Substitutions in a minibinder against a Bacillales LIM zinc-binding domain-containing protein

Target sequence: MDVNKKWLSIPKEFRSQLRKNVFCTKCKDAVTIESFTIEDHQFGIVLHGKCQQCGHEVARVVEAE

Starting binder sequence: SVKAVKEKLRGIIYRIIKKAKGLEEEMRRLRKALIEVFKEDLGAEDPEEVVDDVLQLYKNNYNMYKDDAQQRISMMVNIANDAADEVAAQ

Here is the predicted structure of the unmutated complex.
């Protein structure tokens, strides 16, 4: 399992942008995901964490292509 | 489990939004597929109402990511996950 390798293969600048542009359903806006874990899935990876503003659970799907 | 349903929802949402040609087709295909999941896998009492609410929130925020399918997939996944948690808690 190389889920961390998939994430690290994304340039650091883009990883930062992905983390800072996550939709939070409670805030109804783009927020920063924090305290996230990385899950492998069929089409790439998923970040699972919390909205920095309100703590609501958020996920970010990222294609690994 | 709710976790397994969320994984199923994520796959469905990804495949539909990646292939659909615009918002109308996305909503039509999502409605059909998501009603089935909420009905069969979560036992929602009114799966059509749940899914119509989910899709209205997606539609309301579509323009935020209209040129970014990956972000729209992620947004739809977050909306669907919340609805799945709410149904499972009932």
């Amino acid at each position: 399992m190389d889920v961390n390798k998939k994430w690290l293969s994304i340039p650091k600048e883009f990883r930062s942008q992905l983390r800072k542009n996550v939709f939070c359903t409670k805030c109804k806006d783009a927020v920063t995901i924090e305290s996230f874990t990385i899950e492998d899935h069929q089409f790439g990876i998923v970040l699972h964490g919390k909205c920095q503003q309100c703590g609501h659970e958020v996920a970010r799907v990222v294609e690994a292509e | 489990s709710v976790k397994a349903v969320k994984e199923k929802l994520r796959g469905i949402i990804y495949r539909i939004i990646k292939k659909a040609k615009g918002l109308e087709e996305e909503m039509r295909r999502l409605r059909k597929a998501l009603i089935e999941v909420f009905k069969e896998d979560l036992g929602a009492e009114d799966p059509e109402e749940v899914v119509d609410d989910v899709l209205q929130l997606y539609k309301n925020n579509y323009n935020m990511y209209k040129d970014d399918a990956q972000q729209r997939i992620s947004m739809m996944v977050n909306i669907a996950n919340d609805a799945a948690d709410e149904v499972a808690a009932q």

All structures and binding effects were predicted in silico rather than measured.

1. S74E+D82H altered helix 4 of the starting binder, the initial lead. S74 had hydrogen-bonded to target R60 and the V61 backbone, and D82 to target T25 and H56. Introducing the pair sharply lowered predicted affinity. No reliable binding mode emerged, and either substitution could have been responsible.

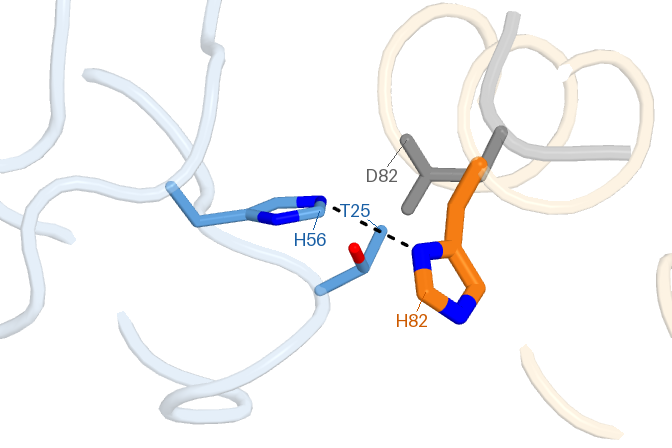
D82H near target T25 and H56, with the old side chain gray, the new one orange and target residues blue. These views use one predicted model apiece and draw its polar contacts as dashes; some don't hold up in repeat predictions, and the text doesn't count them.

2. Q71H+S74W replaced two hydrogen-bond partners of target R60, of which Q71 also bonded to target N21. Against the current lead, the mutant was predicted to be a far poorer binder. Its placement was uncertain; tryptophan may have been too large to sit against the target strand.

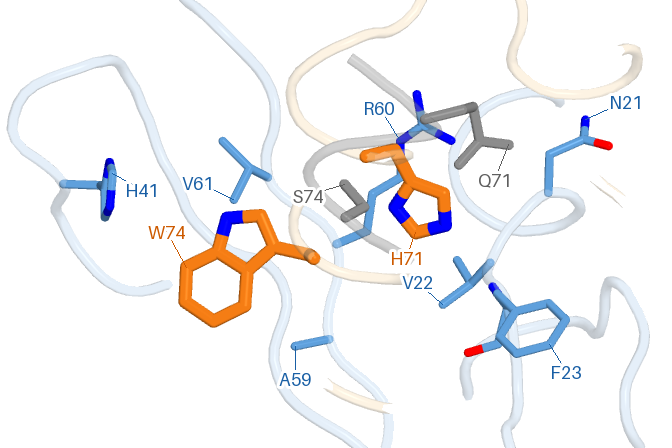
Q71H+S74W near target N21, R60 and V61.

3. The binder was altered by S74I+D82S, again at the contacts with target R60 and V61 and with target T25 and H56. Its modelled grip was greatly loosened, and no dependable complex formed. A third different replacement of S74 suggested a need for its small size or hydroxyl, although each came with another change.

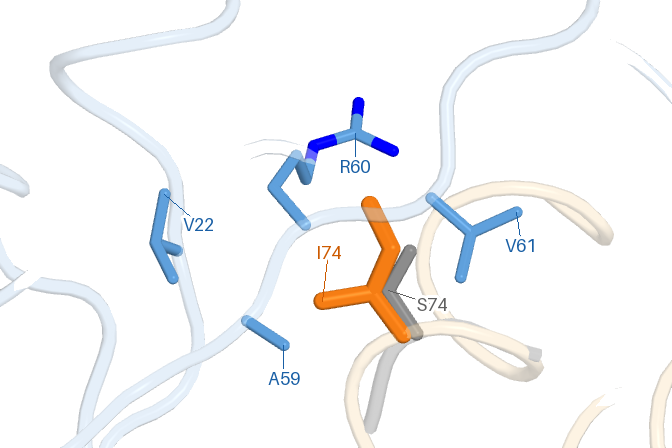
S74I, superimposed on the earlier design's pose, near target A59, R60 and V61.

4. N61H+I73L changed residues resting against target F23 and V61, respectively. The predicted effect was probably a wash, and the lead was retained. Both contacts survived, while H61 also reached target K28 and binder M64 met target D29. Leucine apparently served as well as isoleucine on the nonpolar valine.

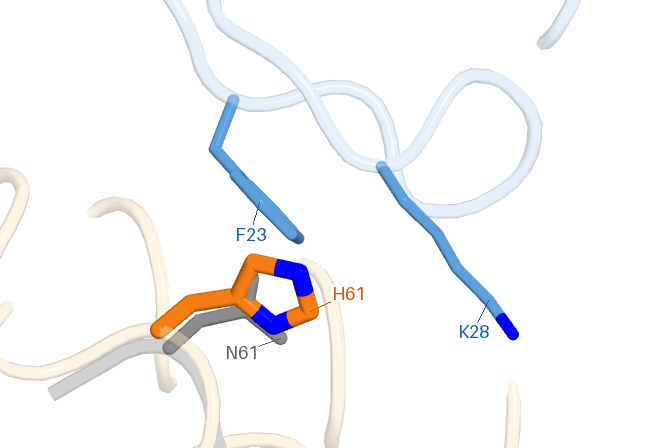
N61H near target F23 and K28.

5. N61L+M75L placed leucine at two positions contacting target F23. Introducing them lowered predicted affinity. The complex could not be modelled with confidence, so no contacts explained the loss.

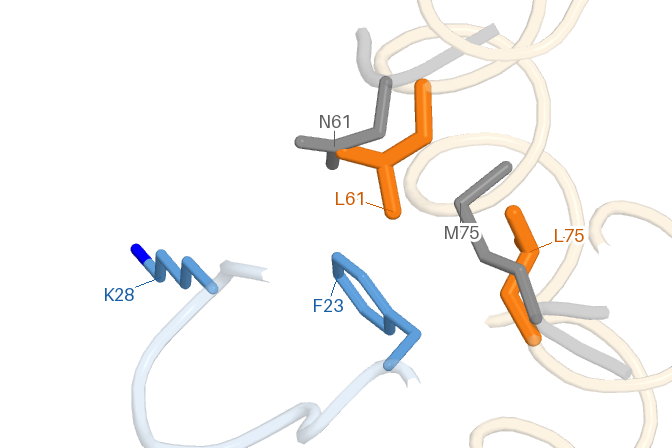
N61L+M75L near target F23 and K28.

6. R10K+G11D altered helix 1, where R10 formed a salt bridge with target E39 and lay on target V46 and V61, while G11 grazed target F43. Against the current lead, predicted binding was essentially unchanged, and the pair was not kept. K10 touched target H41 and V46 without the salt bridge, and D11 hydrogen-bonded to that histidine. Gain and loss may have cancelled.

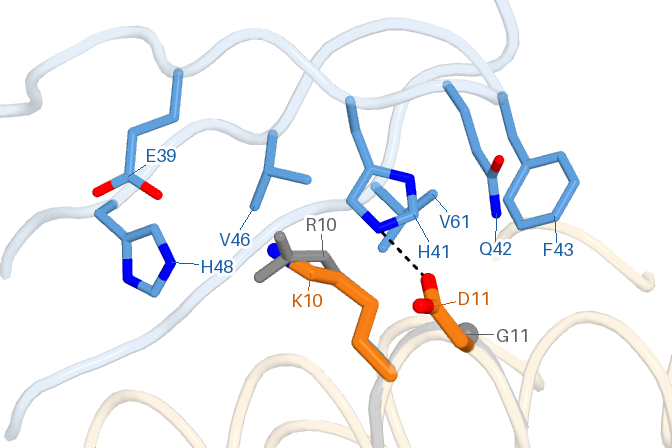
R10K+G11D near target E39, H41, F43 and V46.

7. The binder was altered by M75L alone, at a contact with target F23. Its computed grip stayed about as it was, and the lead stood. Leucine still met the aromatic ring, implying that the loss in mutant 5 came from N61L or from the combination.

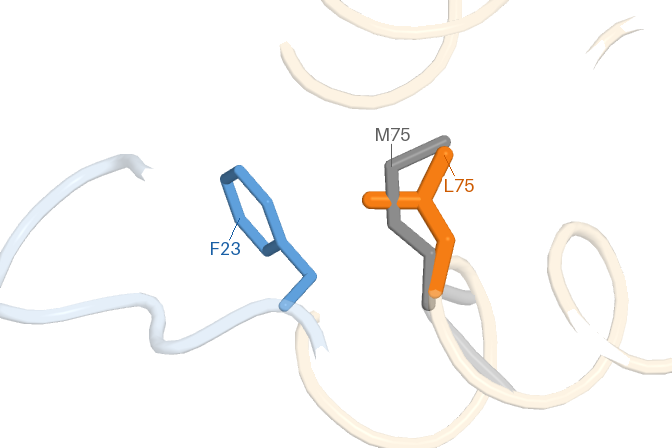
M75L beside target F23.

8. Y14W enlarged a helix 1 residue that lay against target F43 and E63 and hydrogen-bonded to the latter. The prediction was a large improvement, and the mutant became the current lead. W14 kept these interactions and extended to target H41, G44, V61 and V62. The broader indole probably covered this partly nonpolar surface more fully, outweighing the loss of the bond from binder S74 to target R60.

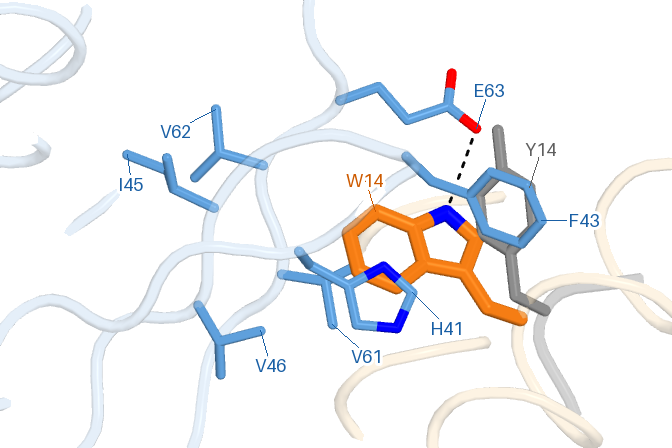
Y14W among target H41, F43, V61, V62 and E63.

9. W14Y+K21R reverted the tryptophan spanning target H41, F43 and V61 to E63, and changed a binder loop residue with no stable target contact. Introducing both markedly lowered predicted affinity. Y14 reached only target F43 and E63, R21 remained unengaged, and binder R10 lost its salt bridge. Given mutant 8, the smaller ring was the likely cause.

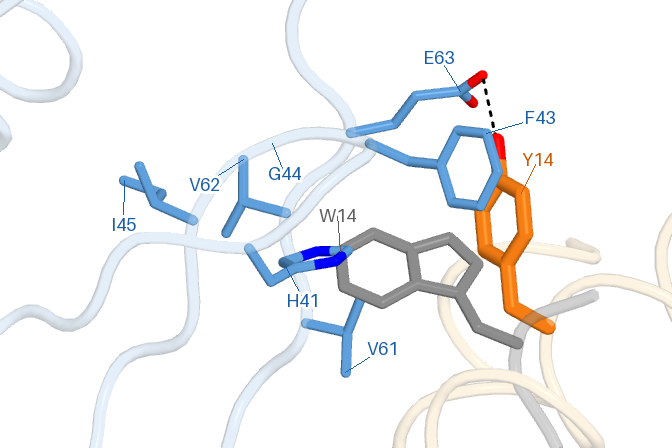
W14Y among target H41, F43, V61 and E63.

10. R10L+S74W removed the arginine paired with target E39 and the serine bonded to the target V61 backbone. Against the current lead, a much poorer binder was predicted. No credible arrangement was found, consistent with crowding at binder position 74, although the missing charge could also have mattered.

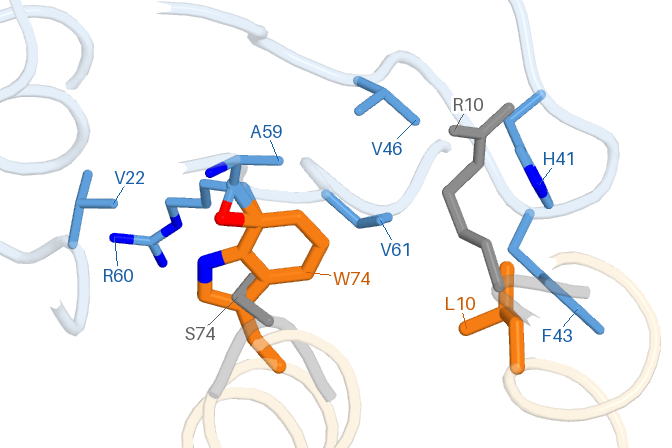
R10L+S74W near target H41, V46, R60 and V61.

11. The binder was altered by W14Y+K18M, giving up the broad tryptophan contact around target F43 and a salt bridge to target E63. Its predicted grip was severely loosened. The binding geometry was unresolved, but reversion probably explained much of the loss, perhaps compounded by removing the charge.

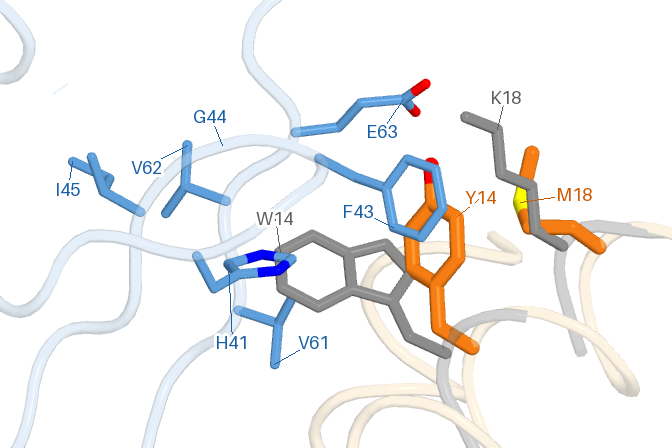
W14Y+K18M near target F43, V61 and E63.

12. G11D+M75V changed a glycine that skimmed target H41 and F43 and a methionine on target F23. An improvement was predicted, and both substitutions joined Y14W in the lead. D11 hydrogen-bonded to target H41, V75 stayed on the phenylalanine, and binder D68 gained a salt bridge with target R60. D11 may have been more useful with binder R10 intact than in mutant 6, but neither substitution was tested alone.

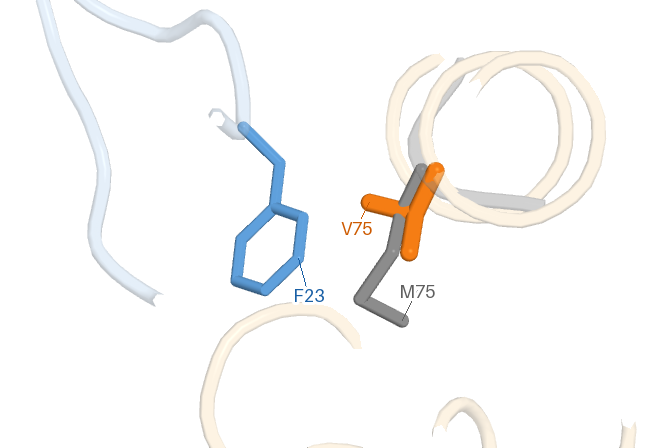
M75V beside target F23.

13. R10M+D82E replaced the salt-bridge partner of target E39 and the aspartate bonded to target T25 and H56. Introducing the pair reduced predicted affinity. M10 lay on target V46 and V61, E82 kept only the hydrogen bond to target T25, and binder D11 lost its bond to target H41. Nonpolar contact apparently did not compensate for these polar losses.

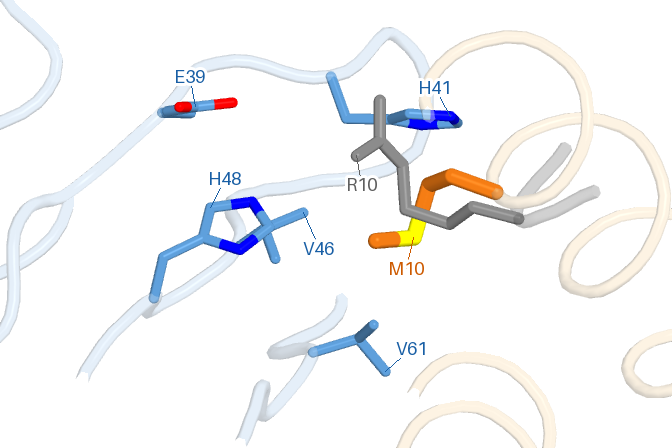
R10M near target E39, V46 and V61.

14. W14Y+Q71W changed the tryptophan covering target H41, F43, V46, V61 and E63 and the glutamine bonded to target N21 and R60. Against the current lead, the mutant was predicted to bind far more weakly. Y14 again covered less surface. W71 kept the target N21 backbone bond and reached target A30, but target R60 lost its links to binder positions 68 and 71. The reversion probably contributed, leaving the effect of Q71W uncertain.

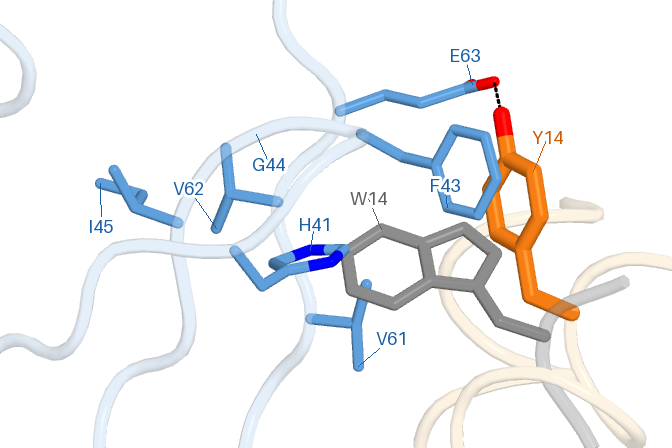
W14Y near target H41, F43, V61 and E63.

15. The binder was altered by R10N+Q70Y; R10 had paired with target E39, and Q70 had lain along target V62 and E63, bonding to the latter's backbone. The modelled grip was greatly loosened. N10 scarcely reached the target, while Y70 touched target V61 and hydrogen-bonded to target E63. Binder D11 and W14 both lost hydrogen bonds. The missing salt bridge, the bulky tyrosine or both may have been responsible.

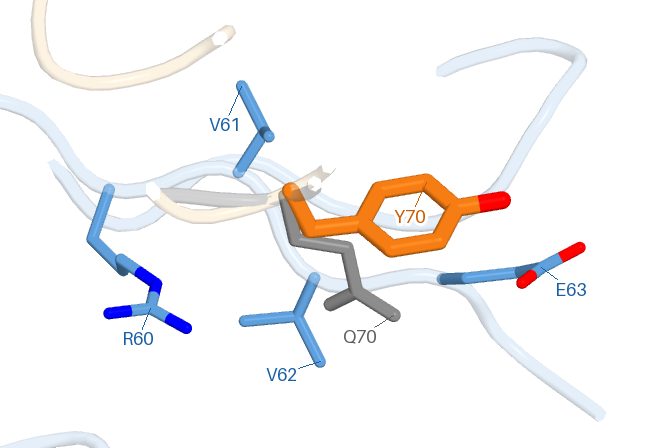
Q70Y near target V61, V62 and E63.

16. R15Y+Q70A replaced an arginine lying on target F43 and the glutamine bonded to the target E63 backbone. The prediction was an improvement, and both were kept. Y15 stayed against the phenylalanine, A70 touched the glutamate without a hydrogen bond, and binder W14 regained contact with target G44. Aromatic pairing or reduced crowding may have helped, but their effects were not separated.

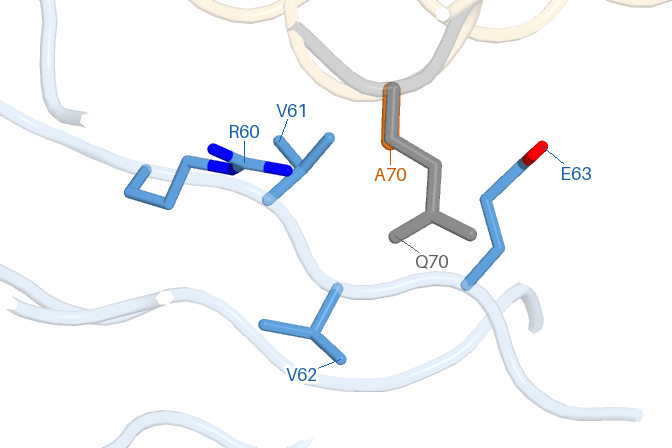
Q70A near target V61, V62 and E63.

The best design overall was mutant 16, which carried G11D+Y14W+R15Y+Q70A+M75V and was predicted to bind far better than the starting binder, with a confidently modelled interface.

Final binder sequence: SVKAVKEKLRDIIWYIIKKAKGLEEEMRRLRKALIEVFKEDLGAEDPEEVVDDVLQLYKNNYNMYKDDAAQRISVMVNIANDAADEVAAQ

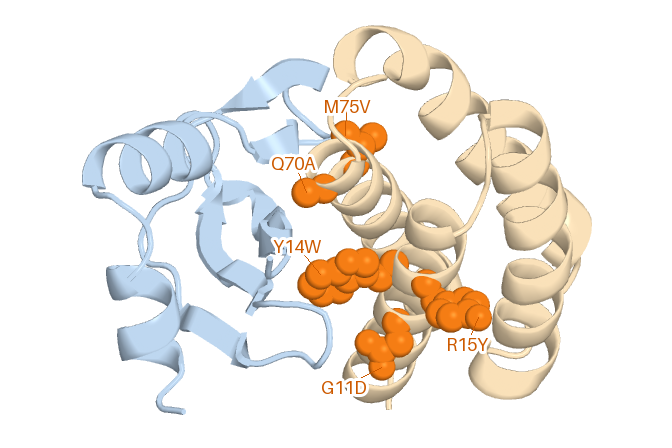
The final complex, with the target pale blue, the binder pale orange and side chains differing from the start as orange spheres.

The predictions favored an interface carried by binder helices 1 and 4. The clearest preference was tryptophan at position 14, spread across target H41, F43, V46, V61 and E63. Around it, the best design held R10 and K18 opposite target E39 and E63, aspartate at 11 beside target H41, and an aromatic ring at 15 on target F43, although these positions were varied only in pairs.

On helix 4, the predictions favored a small serine at 74, bonded to the target V61 backbone. They accommodated alanine at 70 and aliphatic residues at 73 and 75, facing target V61 and F23. Binder Q71, D82 and the unvaried N78 supplied hydrogen bonds. Enlarging S74, placing an uncharged residue at 10 or returning to tyrosine at 14 always accompanied weaker predicted binding, making these the main changes to avoid.